Nanobody design against Immunity protein 35 domain-containing protein

The target was Immunity protein 35 domain-containing protein, from Pseudomonadota.

Target sequence: MLTFSKARRLAETWVEVTCGKEVELIRDAAIAKPYGWVFFYQSSAHLRDPDDFSSALIGNSPFLIDRDSGEIKVFGMARDTAFYLKEFESTLPPGQIYRKPEQPIWS

Starting nanobody, numbered sequentially along the chain: QLQLVESGGGLVQAGGSMRLSCAASGTISGYVVGWHRQAPGKQRELVAKIYRGGTVYDDSVKGRFTISRDNTKNTVYLQMNSLKVEDTAVYYCAALSMKKSYLNYWGQGTQVTVSS

Modelled complex:
């Protein structure tokens, strides 16, 4: 099983490779689940200046890192995150849903 | 949550004009709303976006396309003038919450085909 520290490193690398160095994870938006973490991301410029929407990305999909497999699952674009999480959970054995989640530690 | 439905696409001759509509299921004043396009074999790219504080256009469409919104109809428009064959793509509407910069919604897309 991945620790949050390893999942964070994987998520940061995925964002850099996919979107470039001007995009970063939104730390306080991350969702911890028993089976992994959902990561959100946004332009660094917008995160530093939240009132400046000229730099804001729109339409970028969040992704799940499965802590058991290390797989990165990018969610779809047509539904909200809660829908895709419910869909993913329907594929899991109950034991993976009732585990204690590992909370993010960003320090 | 917010649902987006695009309309207004179709076939148009080069040099022509077309207006796309993005109808939202709720209030859009708290969102950044934009149009993206995806041509065959290419990545989806931003065309234009609009929010309470302004507009942004891709350089390839400046002076030809205009994004606007009608908050009473919860609709965003993309007026496309002087259309070129390279504007052929599926056009997608997307919205980002201004309060939560991770809360995004997409429409299903509308085809625009520009013939020579």
């Amino acid at each position: 099983m991945l620790t949050f520290s390893k999942a964070r490193r994987l998520a940061e690398t995925w964002v850099e490779v996919t979107c470039g160095k001007e995009v970063e994870l939104i730390r306080d938006a991350a969702i911890a689940k028993p089976y992994g973490w959902v990561f959100f991301y946004q332009s660094s410029a917008h995160l530093r200046d939240p009132d400046d929407f000229s730099s804001a990305l729109i339409g970028n999909s969040p992704f799940l890192i499965d802590r058991d497999s290390g797989e990165i699952k990018v969610f779809g674009m047509a539904r909200d995150t809660a829908f895709y999480l419910k869909e993913f959970e329907s594929t899991l054995p109950p034991g993976q849903i009732y585990r204690k989640p590992e909370q993010p530690i960003w320090s | 949550q917010l649902q987006l439905v695009e309309s207004g696409g179709g076939l148009v001759q080069a040099g022509g004009s077309m207006r796309l509509s993005c109808a939202a299921s709720g209030t859009i004043s708290g969102y950044v709303v934009g149009w993206h396009r995806q041509a065959p074999g290419k990545q989806r790219e931003l065309v234009a976006k609009i929010y309470r504080g302004g507009t942004v256009y891709d350089d390839s469409v400046k002076g030809r396309f205009t994004i606007s919104r009608d908050n009473t109809k919860n609709t965003v428009y993309l007026q496309m003038n002087s259309l070129k064959v390279e504007d052929t793509a599926v056009y997608y509407c997307a919205a980002l919450s201004m309060k939560k910069s991770y809360l995004n919604y997409w429409g299903q897309g509308t085809q625009v085909t520009v013939s020579s």

All complexes described here were modeled, and the binding outcomes drawn from them are predictions, not measurements.

1. G54M/A94V was predicted to boost binding over the starting design and became the baseline. In the binder's CDR2, G54 had made no steady contact, whereas methionine lay against target F53. In CDR3, A94 had only grazed target I58 and G59, and valine packed against I58. Binder K49 and V56 also gained contact with F53, while binder H36 lost its contact with I58. Better coverage of these hydrophobic target side chains probably helped, although neither replacement could be credited separately.

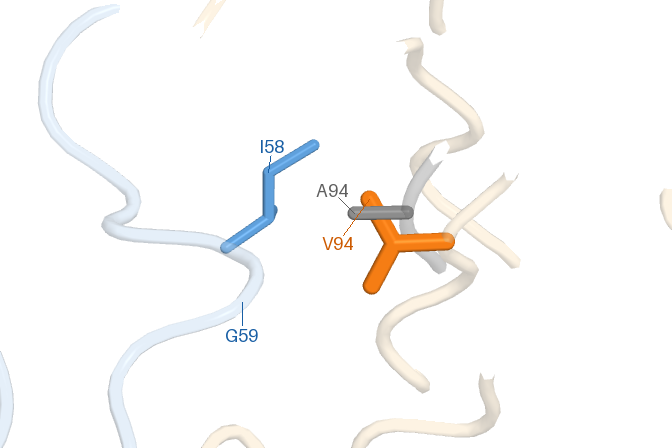
A94V beside target I58 and G59, with the old side chain in gray, the new one in orange and target residues in blue. In every panel, a dashed line is a polar contact in that particular model; the description keeps to bonds found in a majority of the models.

2. With G34L/T55F, predicted affinity was far lower, and the baseline was kept. Binder G34 in CDR1 had made glancing contact with target I58, as had T55 in CDR2 with target F53. The variant could not be placed reliably on the target. Leucine may have needed more room than the glycine site offered near I58, but the bulky phenylalanine could also have been responsible.

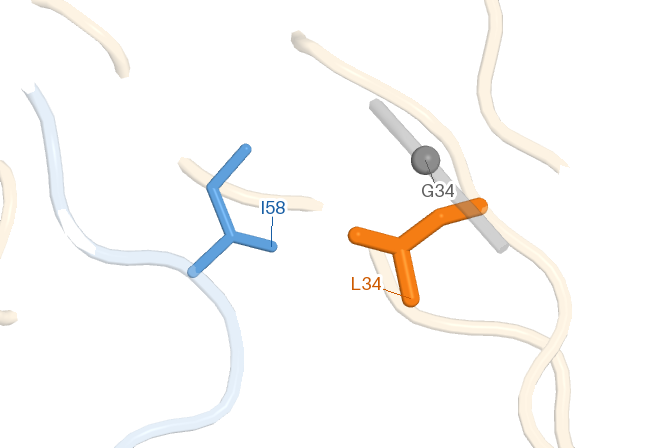
G34L shown with target I58.

3. K49L was predicted to be strongly deleterious and was discarded. This CDR2 lysine had formed hydrogen bonds to the backbone of target F53, S54 and A56 while resting against F53 and I58. Lysine seemed well suited to that loop, since its amino group can donate to backbone carbonyls while its hydrocarbon stem meets nonpolar side chains. Leucine offered only the hydrocarbon, which probably explains why no dependable binding arrangement emerged.

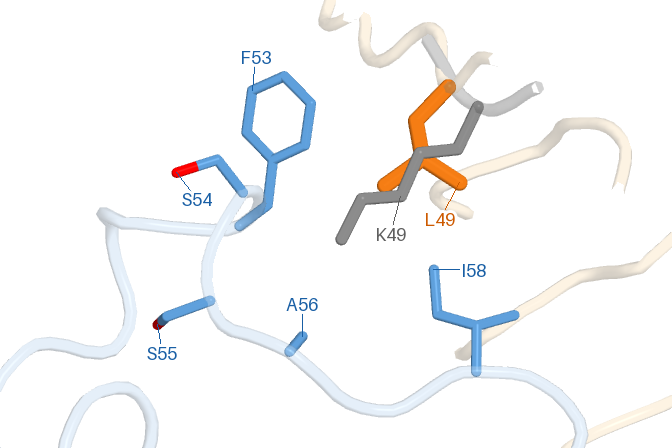
K49L shown with target F53, S54, S55, A56 and I58.

4. I50L/T55I was predicted to diminish binding, so the baseline stood. Both CDR2 positions only brushed target F53, before and after replacement. Farther away, binder M98 lost contact with target D51, and binder W106 with target A78. A small shift in how the nanobody sat was possible, but contacts at the replaced positions did not explain the result.

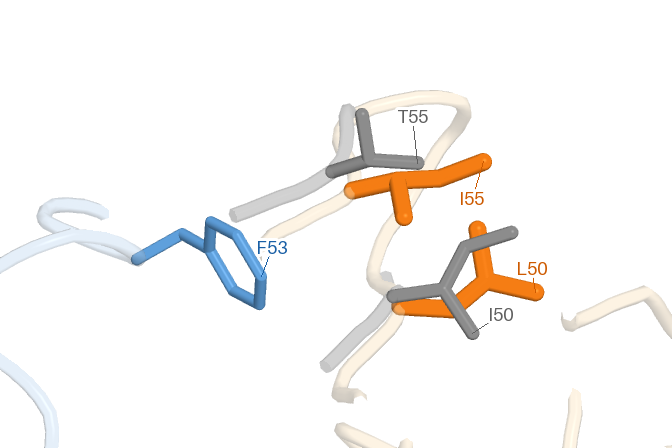
I50L/T55I shown with target F53.

5. V56L was predicted to be neutral and was not carried forward. The CDR2 valine had rested on target F53, and the longer leucine kept that contact while also reaching target S54. Extra contact with a small polar residue apparently added little to what valine already provided.

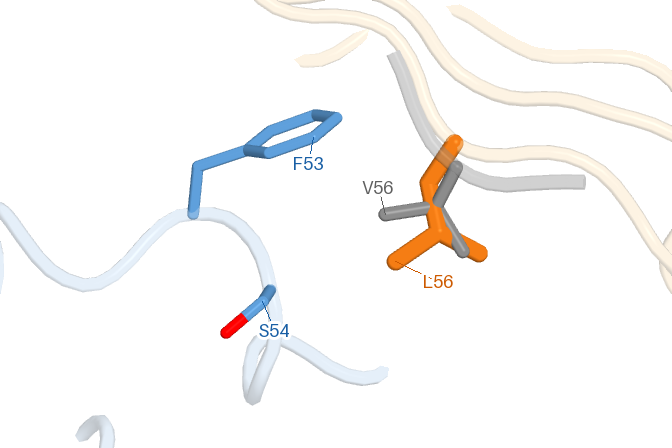
V56L shown with target F53 and S54.

6. For Y51T/N104F, predicted affinity was much lower than for the baseline, which was retained. In CDR3, N104 had donated a hydrogen bond to the backbone of target G59; phenylalanine lay against G59 and N60 but could not supply that bond. In CDR2, threonine still touched target F53, as tyrosine had, yet binder K49 and M54 both lost their contacts with that residue. Either the missing polar interaction or the loosened grip around F53 could have contributed.

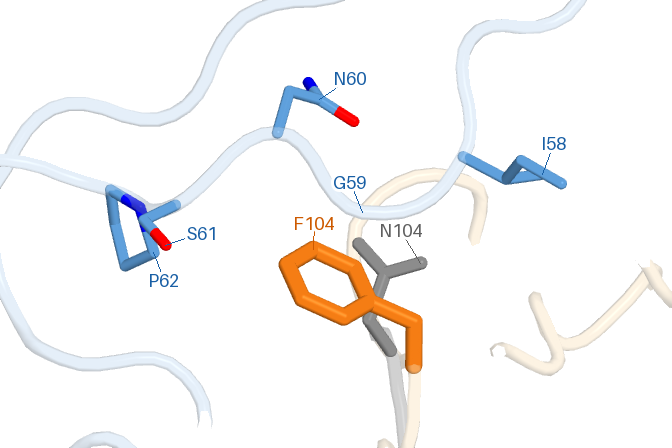
N104F shown with target I58, G59, N60, S61 and P62.

7. M54V/L96Y was predicted to diminish binding sharply and was dropped. Binder position 54 stayed in contact with target F53. In CDR3, tyrosine preserved the contact that L96 had made with target I58 and added a hydrogen bond to target Q42, but the backbone of binder S101 lost its own bond to Q42. The larger ring may have displaced part of CDR3, and valine may have covered F53 less well than methionine.

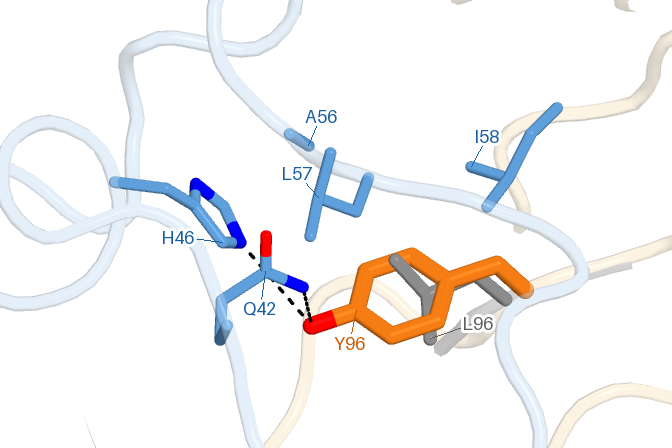
L96Y shown with target Q42, H46, A56, L57 and I58.

8. Y51F/V56H left predicted affinity essentially unchanged, and the baseline stayed. Both CDR2 positions packed against target F53 before and after, although binder M98 lost contact with target D51. The result suggested that the hydroxyl of binder Y51 was dispensable and that position 56 could accept a larger, more polar side chain.

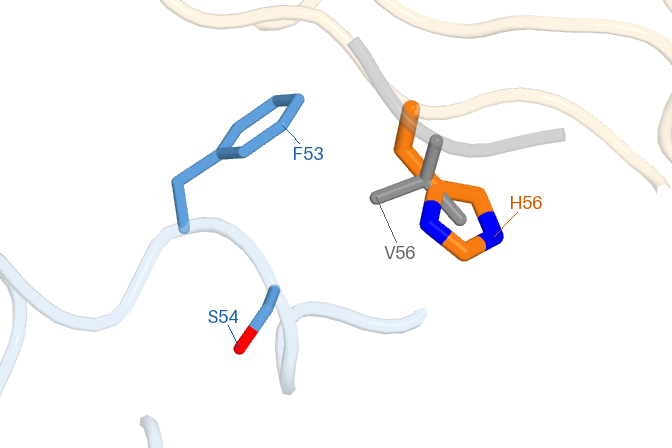
V56H shown with target F53 and S54.

9. The CDR3 pair M98R/N104S was predicted to be deleterious and was not adopted. M98 had lain against target H46 and D51, whereas arginine formed a salt bridge with D51 and a hydrogen bond to the backbone of target P50. Serine kept asparagine's bond to the target G59 backbone, and binder K100 newly reached target D28. However, binder S101 lost its bond to target Q42, and binder Y102 came away from target A29 and F40. The new polar contacts apparently did not make up for disturbing the rest of the loop.

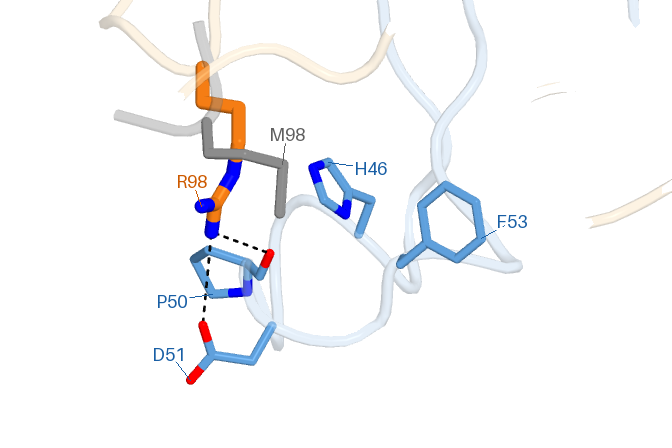
M98R shown with target H46, P50, D51 and F53.

10. N104Q gave higher predicted affinity and joined G54M/A94V in the baseline. Where the CDR3 asparagine had bonded to the backbone of target G59, glutamine bonded to the backbone of both G59 and N60. Its extra methylene plausibly let the same amide group reach farther along this target loop. Nearby, binder H36 regained contact with target I58, and binder V94 extended its packing to G59.

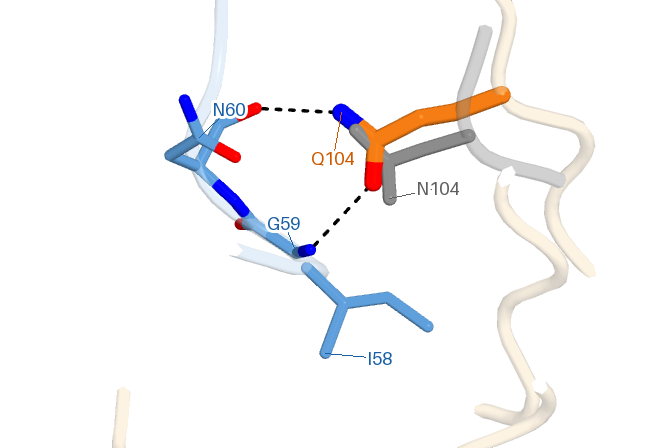
N104Q shown with target I58, G59 and N60.

11. K99S/S101G was predicted to diminish binding and was set aside. Position 99 in CDR3 had no persistent target contact with either side chain. Glycine at binder position 101 preserved the backbone hydrogen bond to target Q42 but gave up serine's packing against it. That loss, or the added flexibility of glycine, may have mattered, though an effect of removing the lysine's charge could not be excluded.

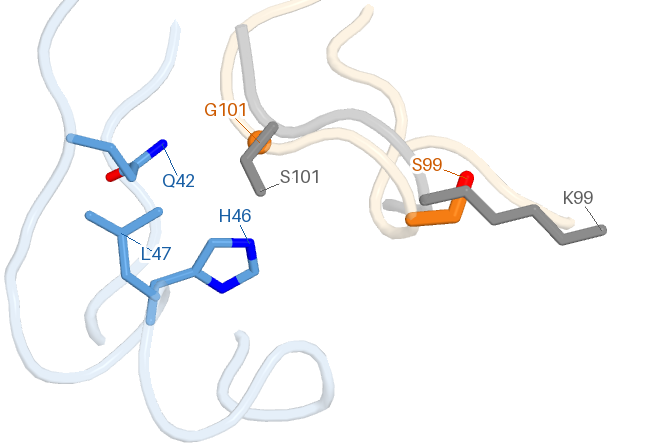
K99S/S101G shown with target Q42, H46 and L47.

12. After V94L, predicted affinity was lower, so valine was retained. Both side chains at this CDR3 position packed against target I58 and G59, and the contacts alone did not account for the difference. One possibility was that compact, beta-branched valine fitted the space beside the target loop better than the longer leucine.

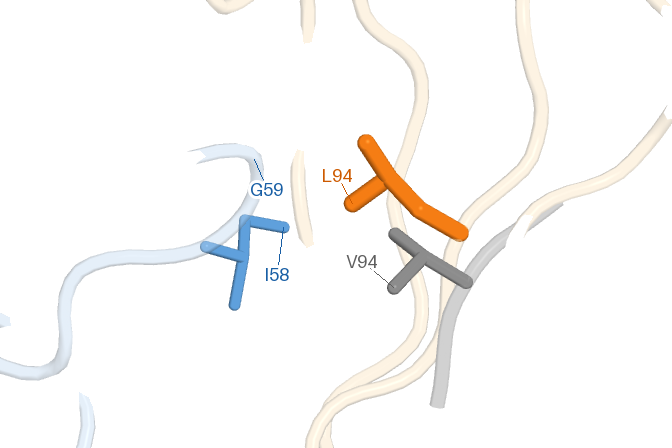
V94L shown with target I58 and G59.

13. Q104S was predicted to be deleterious, and the baseline kept its glutamine. The CDR3 amide had bonded to the backbone of target G59 and N60, whereas serine made no lasting target contact in this variant. Binder framework residue Q38 also lost contact with target M77. Serine had reached G59 in variant 9, so it could bond here, but its short side chain seemed a less reliable partner than an amide.

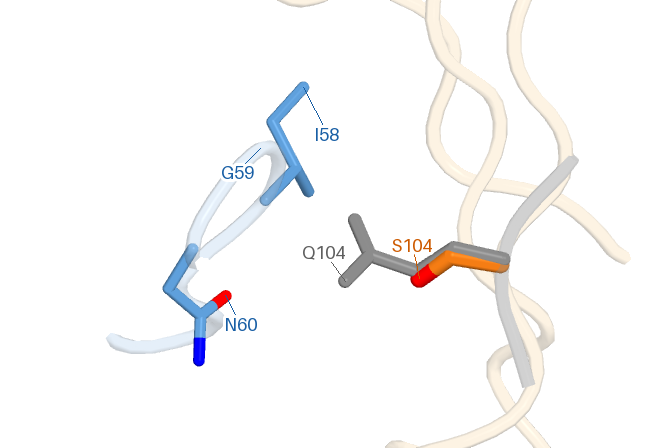
Q104S shown with target I58, G59 and N60.

14. L96E/Y102R produced far lower predicted affinity and was discarded. In the baseline CDR3, L96 had packed against target I58, and Y102 had covered a patch formed by target I26, A29 and F40. Modeling gave no trustworthy placement for the variant. Both replacements put charges where the binder had met nonpolar surface, and the cost of removing those charges from water was a likely cause, though their separate effects were unknown.

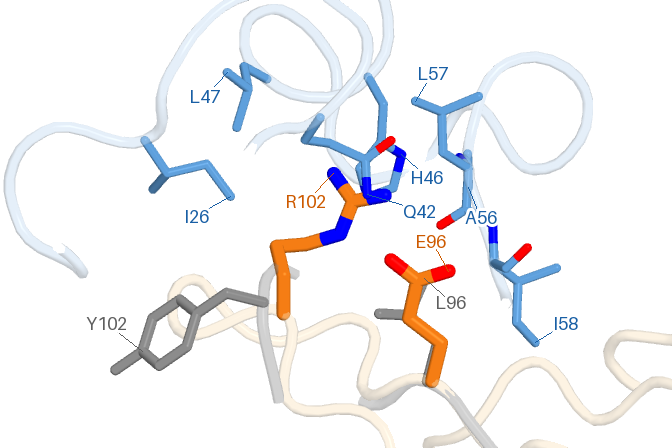
L96E/Y102R overlaid on the baseline pose, with target I26, Q42, H46, L47, A56, L57 and I58.

15. V94A/S97D was predicted to diminish binding, leaving the baseline in place. In CDR3, alanine still touched target I58 but lacked valine's contact with G59, and position 97 had no stable target partner as serine or aspartate. Binder Q104 lost its bond to the target N60 backbone, and framework Q38 and Y92 lost contact with target M77 and A78, respectively. Gains elsewhere, including a backbone bond from binder M98 to target H46, evidently did not compensate. Alanine may have underfilled the site, or aspartate may have altered the loop.

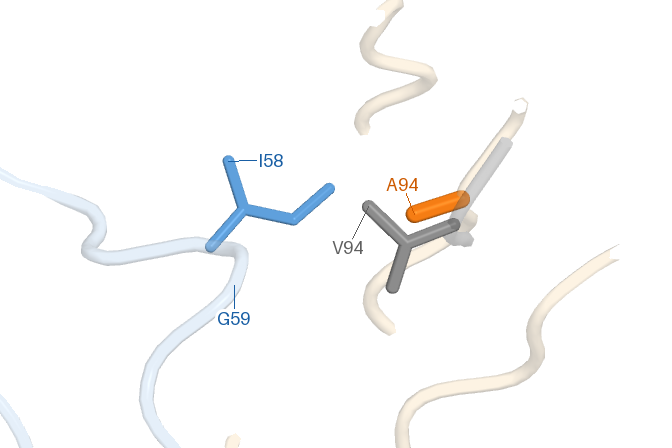
V94A shown with target I58 and G59.

16. L103P/Q104N was predicted to be beneficial and became the baseline. In CDR3, L103 had made no steady contact, and proline only skimmed target F40. The restored asparagine kept glutamine's bonds to the backbone of target G59 and N60, packed against G59 and made a further hydrogen bond to N60. Binder M98 and S101 gained hydrogen bonds to target H46, and M98 also reached target F53. Since glutamine had been preferred next to L103, proline may have held the loop in a shape that suited the shorter amide, but it was not tested alone.

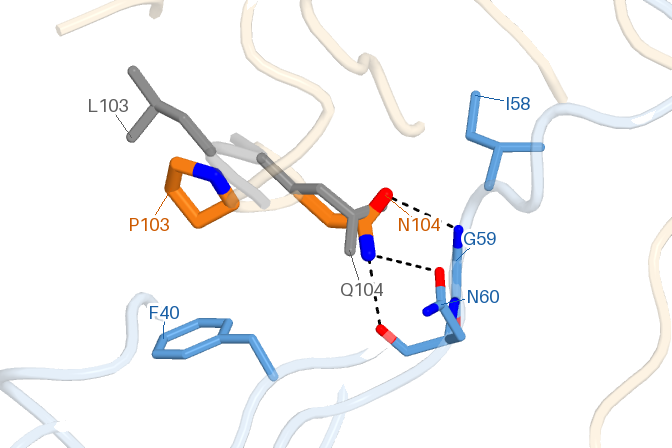
L103P/Q104N shown with target F40, I58, G59 and N60.

17. With I50V/V94F, predicted affinity fell far below that of the baseline, and neither replacement was kept. I50 in CDR2 had made only marginal contact with target F53, while V94 in CDR3 had sat against target I58. No convincing complex was obtained for the variant. Crowding by the phenyl ring would be consistent with the outcome of V94L, although a contribution from I50V remained possible.

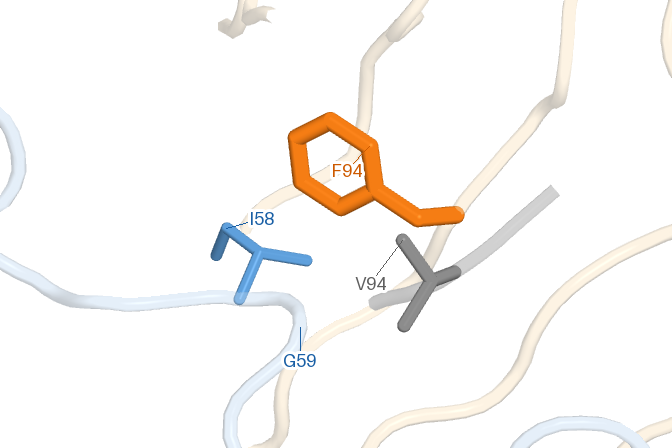
V94F shown with target I58 and G59.

The best design was variant 16, whose predicted affinity was far higher than that of the starting nanobody and whose interface was modeled with confidence. It carried G54M/A94V/L103P, with position 104 back at its original asparagine.

Final sequence: QLQLVESGGGLVQAGGSMRLSCAASGTISGYVVGWHRQAPGKQRELVAKIYRGMTVYDDSVKGRFTISRDNTKNTVYLQMNSLKVEDTAVYYCVALSMKKSYPNYWGQGTQVTVSS

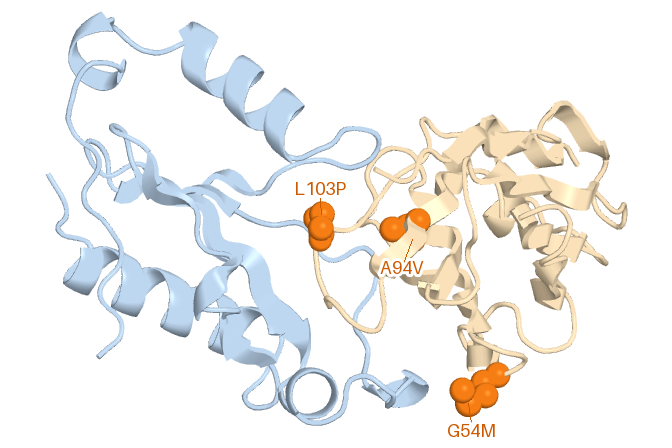
The whole final complex, with the target in pale blue, the binder in pale orange and the G54M/A94V/L103P side chains as orange spheres.

Overall, the predictions favored a binder that surrounded target F53 and I58 with closely fitting, mostly nonpolar side chains. Binder V32, Y51, M54, V56 and M98 met F53, while V32, H36, V94 and L96 met I58. Valine appeared to be the best size tried at position 94, whereas position 56 was more forgiving and position 51 accepted another aromatic ring. Binder Y102 covered the target's I26, A29 and F40 patch, and the framework aromatics Y92 and W106 lay against target M77 and A78.

The predictions also favored hydrogen bond donors facing the target's loop backbone: lysine at binder position 49 for target F53, S54 and A56, and an amide at position 104 for target G59 and N60. The best combination paired N104 with P103 and kept binder S101 bonded to target Q42 and H46. Single replacements argued against leucine at binder positions 49 and 94 and serine at 104. Paired replacements argued, less directly, against charges at 96 and 102 and against added bulk at 34, 55 and 96 or a phenyl ring at 94 or 104. Variants that gained a salt bridge or hydrogen bond while losing the CDR3 bond to target Q42 were predicted to bind less well.